# An antibody Fv against a *Saccharibacter floricola* nuclease

A lysine on a helix of the *Saccharibacter floricola* nuclease stood out in the starting model, where it was met by a cluster of heavy-chain aspartates. The antibody's light chain lay along the neighbouring loops. Every structure and effect described here was computed, and none was confirmed by experiment.

Target sequence: MQNKPHPLTIIARKYNITMTPHELETILTEIGLSNSALARHVNRSEGNVRQWRKGVSKIPDDVAEWLREYHYFFQKNPPPQRKG

Starting Fv: VH: DVQLQESGPSLVKPSQTLSLTCSVTGDSVRSGDWSWIRKFPGNRLEYMGFVDDDGEKDYNPSLKSRISITRDTSKNQYYLDLNSVTTEDTATYYCANQKHDYWGQGTLVTVSA VL: DIVLTQSPATLSVTPGNSVSLSCRASQSVDSNLHWYQQKSHESPRLLIKYASELLSGIPSRFSGSGSGTDFTLSINSVETEDFGMYFCQQPYTDIFTFGGGTKLEIK

Backbone model:
């Protein structure tokens, strides 16, 4: 089964839109992904992740693409809710 | 608005510790990320490391056993300590924010017997 | 570590002519490449961030291009105040590295 790309990923590819620290922060907050967890997923250091979040350096294009796809999947398939 | 100023000795003897202070105005040391860079004779620049707003540090591996970067948020200053210096540590030392759009004017430190 | 190789080491130019300075990275840094100018007895001055973003207050005769491993700083119609050292720097990895510099001098 083939997954469709996230609409933001399609737009980002078409218009070459670099992920901002604000977008990164929003995604990480919404999916609950820690600096250490992101670093492990993309085989980078936690130091890199902190630098991306602070705007000291730009997040790599391949990591940004992966995060947009992961975020889109998360939004369409929210975790099971336990009593709220 | 943000201004950085290095201070400390201009001459240090081999085997001693090089200690420099960066005084920051126009921003809070507590809320920023602050780095040290040095320029050797011959114009080679070396990033030394930084301390972040959480007080966490990250150092150039080439200096890891000798370097310490600390801060004093009550004085709005941050510091470089470089242990066991040799003449090869002779350089102009700059403090700068981690984005490197604000630099101090630099201070030449000579390591000589 | 990412090695940045700048060429040429020295570039002699007559004011009014245009020049290009090269920075080559040992591995891709995407657009994470900054350019600095440093004149004698001054601190480095950030000119261009992220390969092509000109900082406020920098003359429009400066421009940057490139991505991945090959980057160029261009100065259109060099002026006398432009002579000095030019460094590239990558913030792509934890430990930033600088190129060896290009000296721009009067011919």
């Amino acid at each position: 089964m083939q997954n469709k790309p996230h609409p933001l990923t399609i737009i980002a590819r078409k218009y070459n839109i670099t992920m901002t620290p604000h977008e990164l922060e929003t995604i990480l907050t919404e999916i609950g992904l820690s600096n250490s967890a992101l670093a492990r997923h993309v085989n980078r250091s936690e130091g890199n992740v902190r630098q991306w979040r602070k705007g000291v350096s730009k997040i790599p294009d391949d990591v940004a693409e992966w995060l947009r796809e992961y975020h889109y999947f998360f939004q369409k398939n929210p975790p099971p809710q336990r009593k709220g | 608005d943000v201004q950085l100023q290095e201070s400390g000795p201009s001459l240090v003897k081999p085997s001693q510790t090089l200690s420099l202070t960066c005084s920051v105005t126009g921003d809070s040391v507590r809320s920023g990320d602050w780095s040290w860079i040095r320029k050797f004779p011959g114009n080679r620049l070396e990033y030394m490391g930084f301390v972040d707003d959480d007080g966490e540090k990250d150092y150039n591996p080439s200096l890891k056993s000798r370097i310490s970067i600390t801060r004093d948020t009550s004085k709005n200053q941050y510091y470089l300590d470089l242990n066991s210096v040799t003449t090869e540590d002779t350089a102009t030392y700059y403090c700068a924010n981690q984005k490197h759009d604000y630099w101090g004017q630099g201070t030449l430190v000579t390591v000589s017997a | 570590d990412i090695v940045l190789t700048q060429s040429p080491a020295t570039l002699s130019v007559t004011p009014g002519n245009s020049v290009s300075l090269s920075c080559r990275a040992s591995q891709s840094v995407d657009s994470n490449l900054h350019w600095y100018q440093q004149k004698s007895h001054e601190s480095p001055r950030l000119l261009i961030k992220y390969a092509s973003e000109l900082l406020s207050g920098i003359p429009s005769r400066f421009s940057g291009s490139g991505s991945g491993t090959d980057f160029t700083l261009s100065i259109n119609s060099v002026e006398t105040e432009d002579f000095g050292m030019y460094f590239c720097q990558q913030p792509y990895t934890d430990i930033f590295t600088f190129g060896g510099g290009t000296k721009l001098e009067i011919k």

Residues are numbered sequentially along each chain, without an antibody numbering scheme. Each variant was compared with the parent sequence, meaning the best design at that point.

## The light chain along the target's G55–K58 loop

Light-chain P91E replaced a proline that rested against target S57 and hydrogen-bonded to it through its own backbone. The modelled interaction got weaker. No reliable pose emerged, so a poor fit of the longer, charged side chain is only a conjecture.

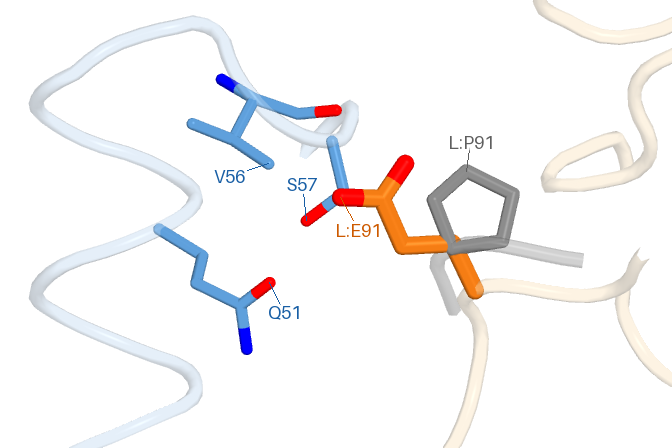
Light-chain P91E is overlaid on the parent pose near target Q51, V56 and S57, with the old side chain gray, the new one orange and target residues blue. Here and below, any dashes link polar atoms that lie close in one sampled model; the description keeps to bonds found in a majority of the models.

Light-chain Y50R exchanged a tyrosine that hydrogen-bonded to the target backbone at G55 and V56 and lay against S57 and K58. The result was a predicted loss, with an uncertain binding geometry. Arginine may have been a poor neighbour for the positively charged target K58.

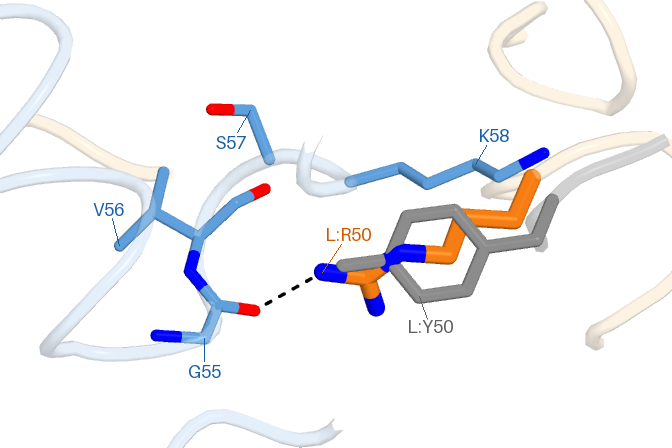
Light-chain Y50R is shown with target G55, V56, S57 and K58.

Heavy-chain D52P was combined with light-chain D30W+P91S. The heavy-chain aspartate had formed salt bridges with target R50 and K54, while the light-chain residues had contacted target D61 and S57, respectively. This variant weakened the modelled interaction and could not be placed reliably. Lost charge pairing was a plausible cause, though no substitution was isolated.

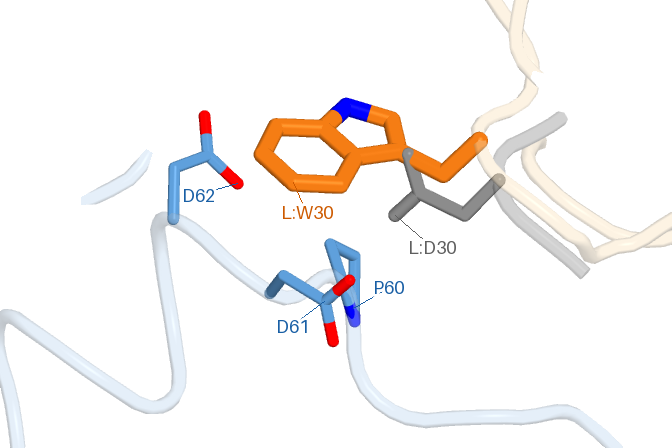
Light-chain D30W is shown with target P60, D61 and D62.

## The target helix around G47 and R50

Heavy-chain G32N+E56Y+D58E altered positions with little hold on the target: E56 grazed target R50, and the others had no lasting contact. The predicted gain was large, and the variant became the parent sequence.

Heavy-chain Y56 now lay against target E46, G47 and R50 and hydrogen-bonded to the G47 backbone. Heavy-chain E58 hydrogen-bonded to that backbone and to target S45, and the unchanged heavy-chain D54 gained a salt bridge with target R50. Glycine leaves a helix backbone exposed, which probably suited both a flat ring and the longer reach of glutamate. Heavy-chain N32 found no steady partner, but the gain belonged to the set as a whole.

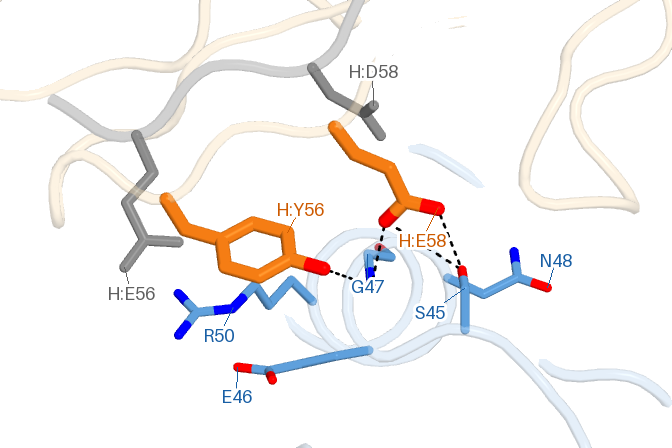
Heavy-chain E56Y+D58E is shown with target S45, E46, G47, N48 and R50.

In light-chain S31D+D94L+F96H, the serine had skimmed target K58, the aspartate had hydrogen-bonded to target S45 and touched N48, and the phenylalanine had covered target Q51 and V56. A predicted loss followed. Light-chain L94 reached target G47 and Q51, but the new histidine and aspartate made only marginal contact, and heavy-chain E58 lost its hydrogen bonds. Poorer packing without the phenyl ring may have contributed.

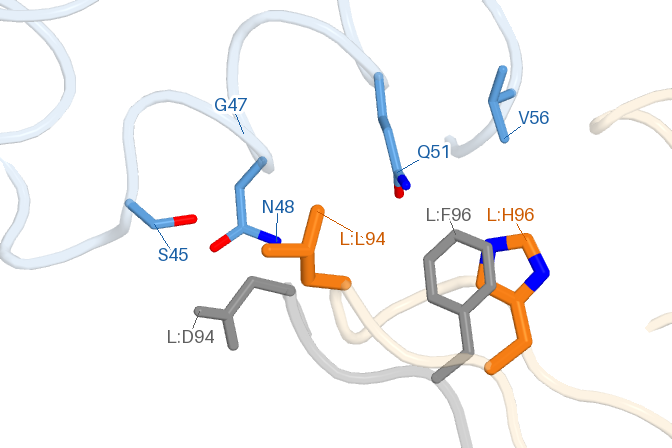
Light-chain D94L+F96H is shown with target S45, G47, N48, Q51 and V56.

Heavy-chain D54Y put an aromatic ring in place of the carboxylate paired with target R50. The modelled interaction became much weaker. Tyrosine leaned on the arginine but could not form a salt bridge, and nearby contacts with target E46 and G47 disappeared. Charge appeared to matter more here than contact area.

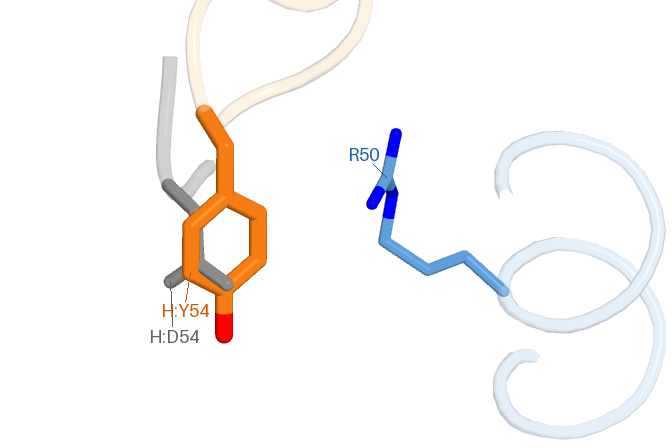
Heavy-chain D54Y is shown with target R50.

## CDR-L1 beside target K58

Light-chain S31E changed a serine that only brushed target K58. The modelled interaction stayed about the same, and the parent sequence was kept. Glutamate formed a salt bridge with target K58 and a hydrogen bond to T18, but also approached the target's acidic D61. Repulsion and the cost of shedding water may have cancelled the benefit.

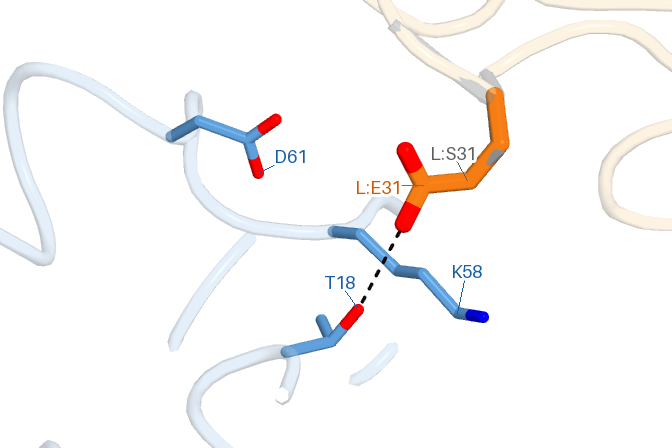
Light-chain S31E is shown with target T18, K58 and D61.

Light-chain S31G+N32S+F96N involved the same serine, an asparagine hydrogen-bonded to the target K58 backbone, and the phenylalanine over target Q51 and V56. It produced a large predicted loss. The new glycine and serine scarcely reached target K58, light-chain N96 had no stable contact, and the heavy-chain E58 hydrogen bonds vanished. The smaller side chains probably left this surface loosely covered.

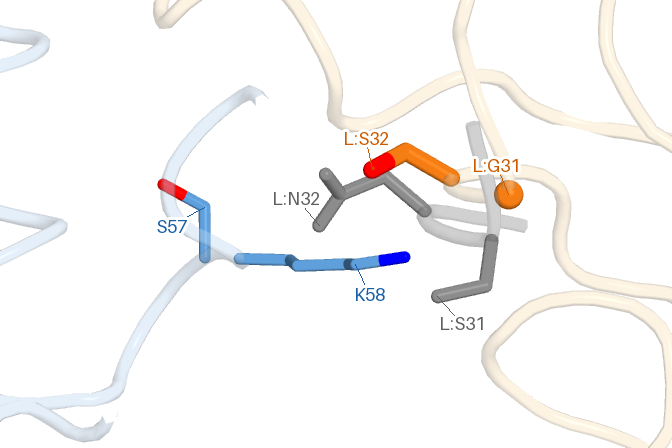
Light-chain S31G+N32S is shown with target S57 and K58.

## CDR-H2, CDR-H3 and the light-chain tyrosines

Heavy-chain Y56Q substituted the ring lying across target E46, G47 and R50. The modelled interaction weakened. Glutamine made no persistent contact, and the heavy-chain D54 salt bridge and E58 hydrogen bonds were lost too. This single substitution suggested that the tyrosine also helped to position its neighbours.

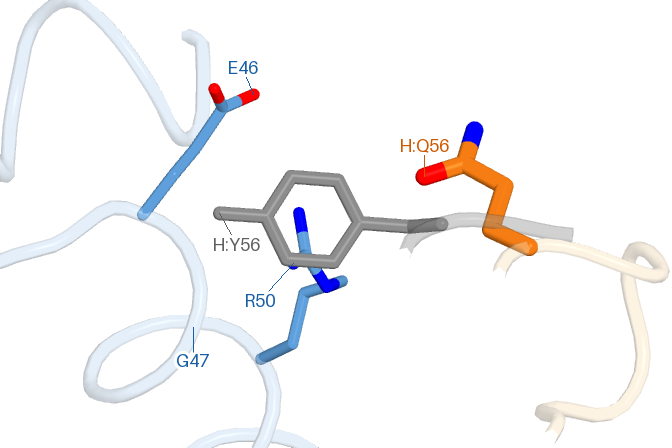
Heavy-chain Y56Q is shown with target E46, G47 and R50.

Heavy-chain K99Q came with light-chain Y50R+Y92F. The lysine had touched target V56, light-chain Y50 had lined the target's G55–K58 loop, and light-chain Y92 had engaged target R44 and P60. The predicted loss was large. Glutamine preserved the contact with target V56, but arginine lost the hydrogen bond to that residue's backbone, and phenylalanine lost the side-chain hydrogen bond and packing with target R44. The tyrosine substitutions were therefore the likelier causes.

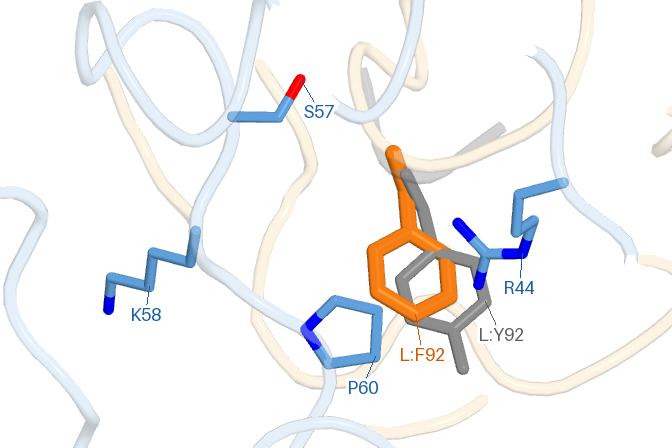
Light-chain Y92F is shown with target R44, S57, K58 and P60.

Heavy-chain D54L gave target R50 an aliphatic neighbour in place of its salt-bridge partner. The modelled interaction got weaker. Leucine hardly met the arginine, and heavy-chain Y56 and E58 each lost contacts. As with tyrosine at this position, the missing negative charge was the simplest explanation.

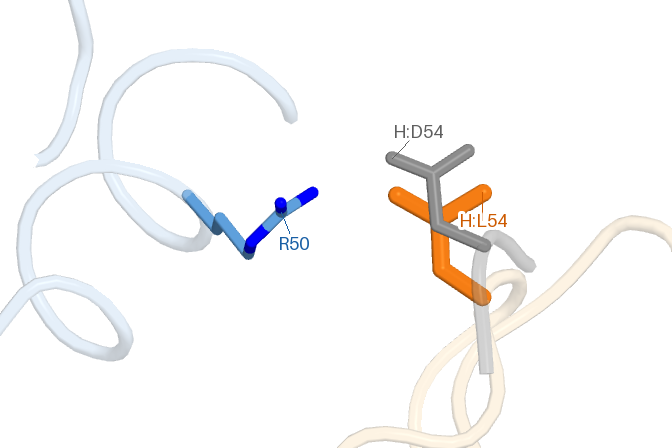
Heavy-chain D54L is shown with target R50.

Heavy-chain Q98Y enlarged a residue that sat against target V56. A large predicted loss resulted. The ring touched both Q51 and V56 of the target, but light-chain contacts with target S45, S57 and K58 were lost. Its bulk may have displaced the adjoining light-chain loops.

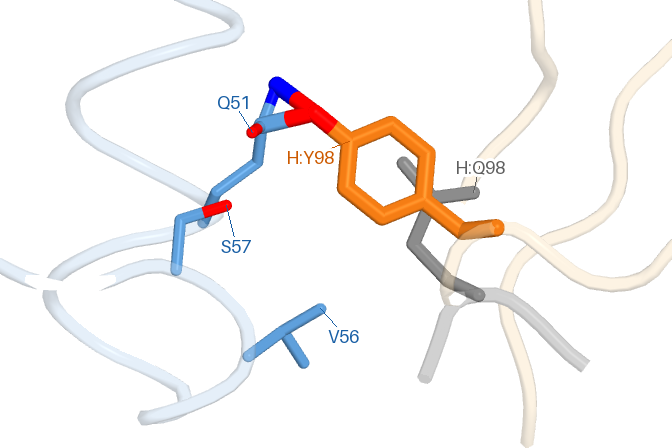
Heavy-chain Q98Y is shown with target Q51, V56 and S57.

## CDR-L3 at the start of the target helix

Light-chain T93D placed a charge where threonine had made glancing contact with target N48 and Q51. The modelled interaction got stronger, and the substitution was carried forward. Aspartate itself only grazed target R44 and N48, while light-chain D94 gained a hydrogen bond to the target S45 backbone and lost its packing against N48. Longer-range attraction to target R44 was possible, but the contacts did not clearly explain the gain.

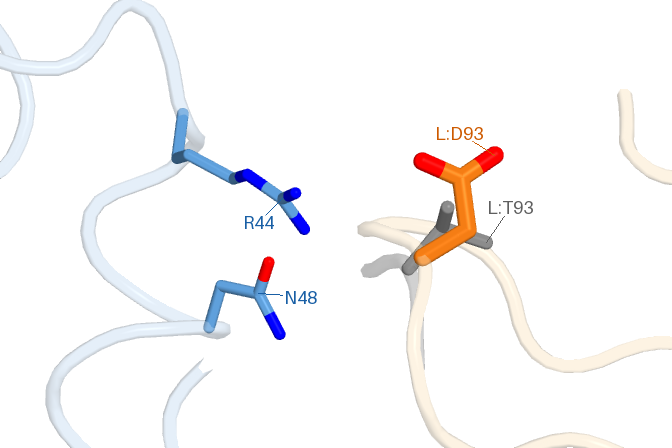
Light-chain T93D is shown with target R44 and N48.

Light-chain D94V replaced the adjacent aspartate, which hydrogen-bonded to the side chain and backbone of target S45. This brought a predicted gain and a new parent sequence. Valine fitted against target S45, G47 and N48, and its backbone hydrogen-bonded to Q51. Heavy-chain Q98 also bonded to target Q51, and the light-chain Y92 backbone switched from target R44 to N48. Compact nonpolar packing apparently outweighed the lost hydrogen bonds. Leucine had been tried here only alongside other substitutions, so its own effect remained unknown.

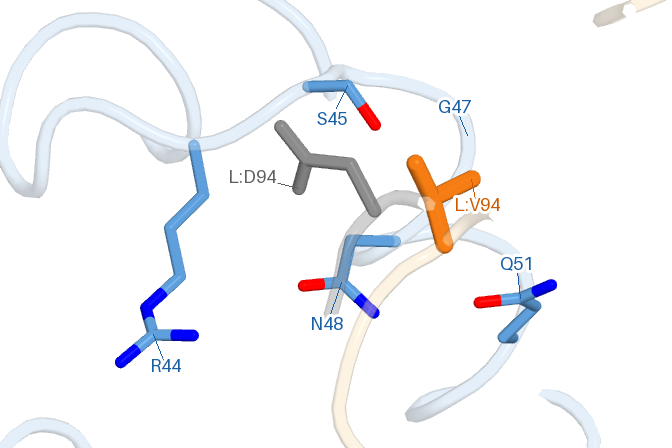
Light-chain D94V is shown with target R44, S45, G47, N48 and Q51.

## The target helix and its flanking loops

Heavy-chain F50R+K99E and light-chain Y50R together changed residues facing target G47, V56 and the G55–K58 loop, respectively. The modelled interaction was much weaker, and no dependable pose was available to explain why. Light-chain Y50R had been unfavorable alone, and the heavy-chain substitutions may have added to the cost.

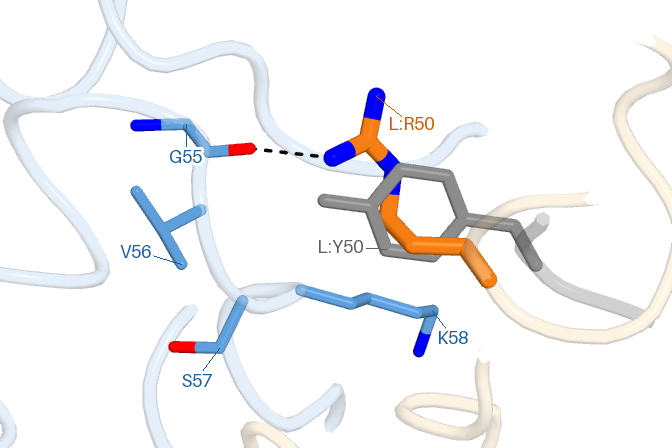
Light-chain Y50R is shown beside target G55, V56, S57 and K58.

Heavy-chain D53A was joined by light-chain D30N+V94P. The old residues had, in turn, formed a salt bridge with target K54, hydrogen-bonded to the target D61 backbone despite their like charges, and covered the start of the helix. The outcome was a large predicted loss. Alanine and asparagine kept only faint contacts, whereas proline retained most of valine's. Heavy-chain D52 also lost its salt bridge with target K54, so disruption of the acidic cluster was a likely contributor.

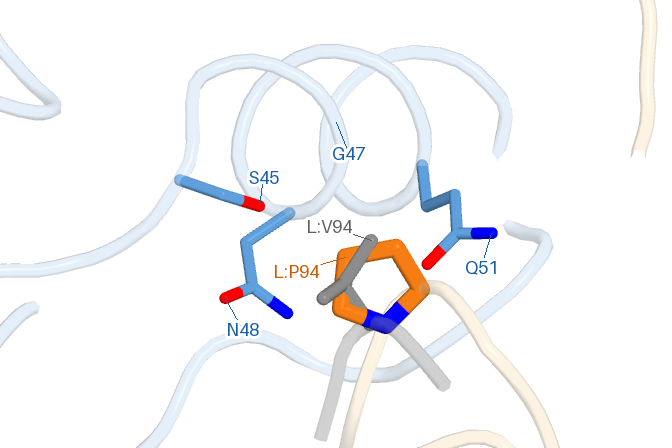
Light-chain V94P is shown with target S45, G47, N48 and Q51.

Light-chain Y92L exchanged the tyrosine that lay against target R44 and P60 and hydrogen-bonded to the arginine. The modelled interaction weakened. Leucine kept the packing with target P60 and the main-chain hydrogen bond to N48, but no longer engaged R44, which seemed to require tyrosine's reach and hydroxyl group.

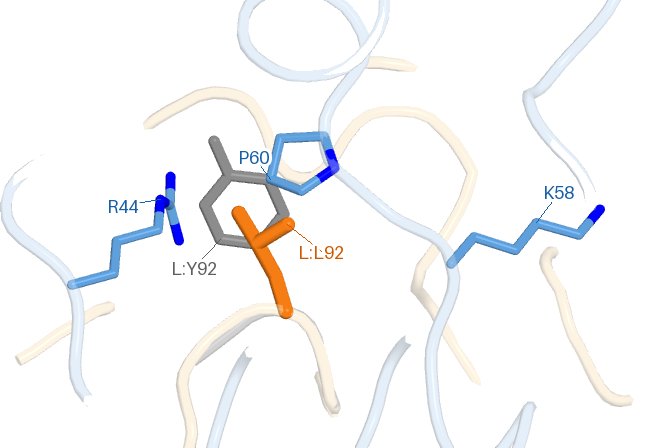
Light-chain Y92L is shown with target R44, K58 and P60.

## The interface as a whole

The best design combined heavy-chain G32N+E56Y+D58E with light-chain T93D+D94V. It showed a large predicted gain over the start, and its interface was modelled with confidence.

Final Fv: VH: DVQLQESGPSLVKPSQTLSLTCSVTGDSVRSNDWSWIRKFPGNRLEYMGFVDDDGYKEYNPSLKSRISITRDTSKNQYYLDLNSVTTEDTATYYCANQKHDYWGQGTLVTVSA VL: DIVLTQSPATLSVTPGNSVSLSCRASQSVDSNLHWYQQKSHESPRLLIKYASELLSGIPSRFSGSGSGTDFTLSINSVETEDFGMYFCQQPYDVIFTFGGGTKLEIK

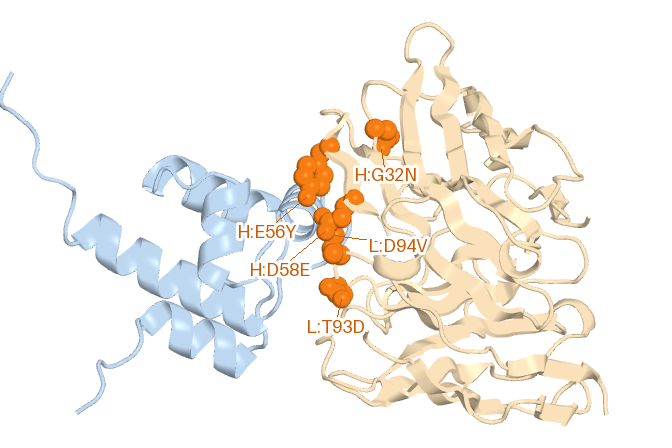
The final complex is shown with the target pale blue, the binder pale orange and the side chains that differ from the start as orange spheres.

Along the target helix, the predictions favored acidic side chains around R50 and K54, supplied by heavy-chain D33, D52, D53 and D54, of which only D54 was varied alone. Near target G47 they favored an aromatic ring at heavy-chain 56, accompanied by a hydrogen-bonding glutamate at 58, and a compact valine at light-chain 94 next to an aspartate at 93.

Along the target loops, they favored keeping light-chain Y50 and Y92, which combined packing with hydrogen bonds, and light-chain P91 against target S57. Support for light-chain N32 and F96 came only from combined substitutions.

The predictions argued against removing the acids facing target R50 and K54, replacing the interface tyrosines, or putting a bulky ring at heavy-chain 98. An added salt bridge close to a like charge, as at light-chain 31, brought no predicted gain.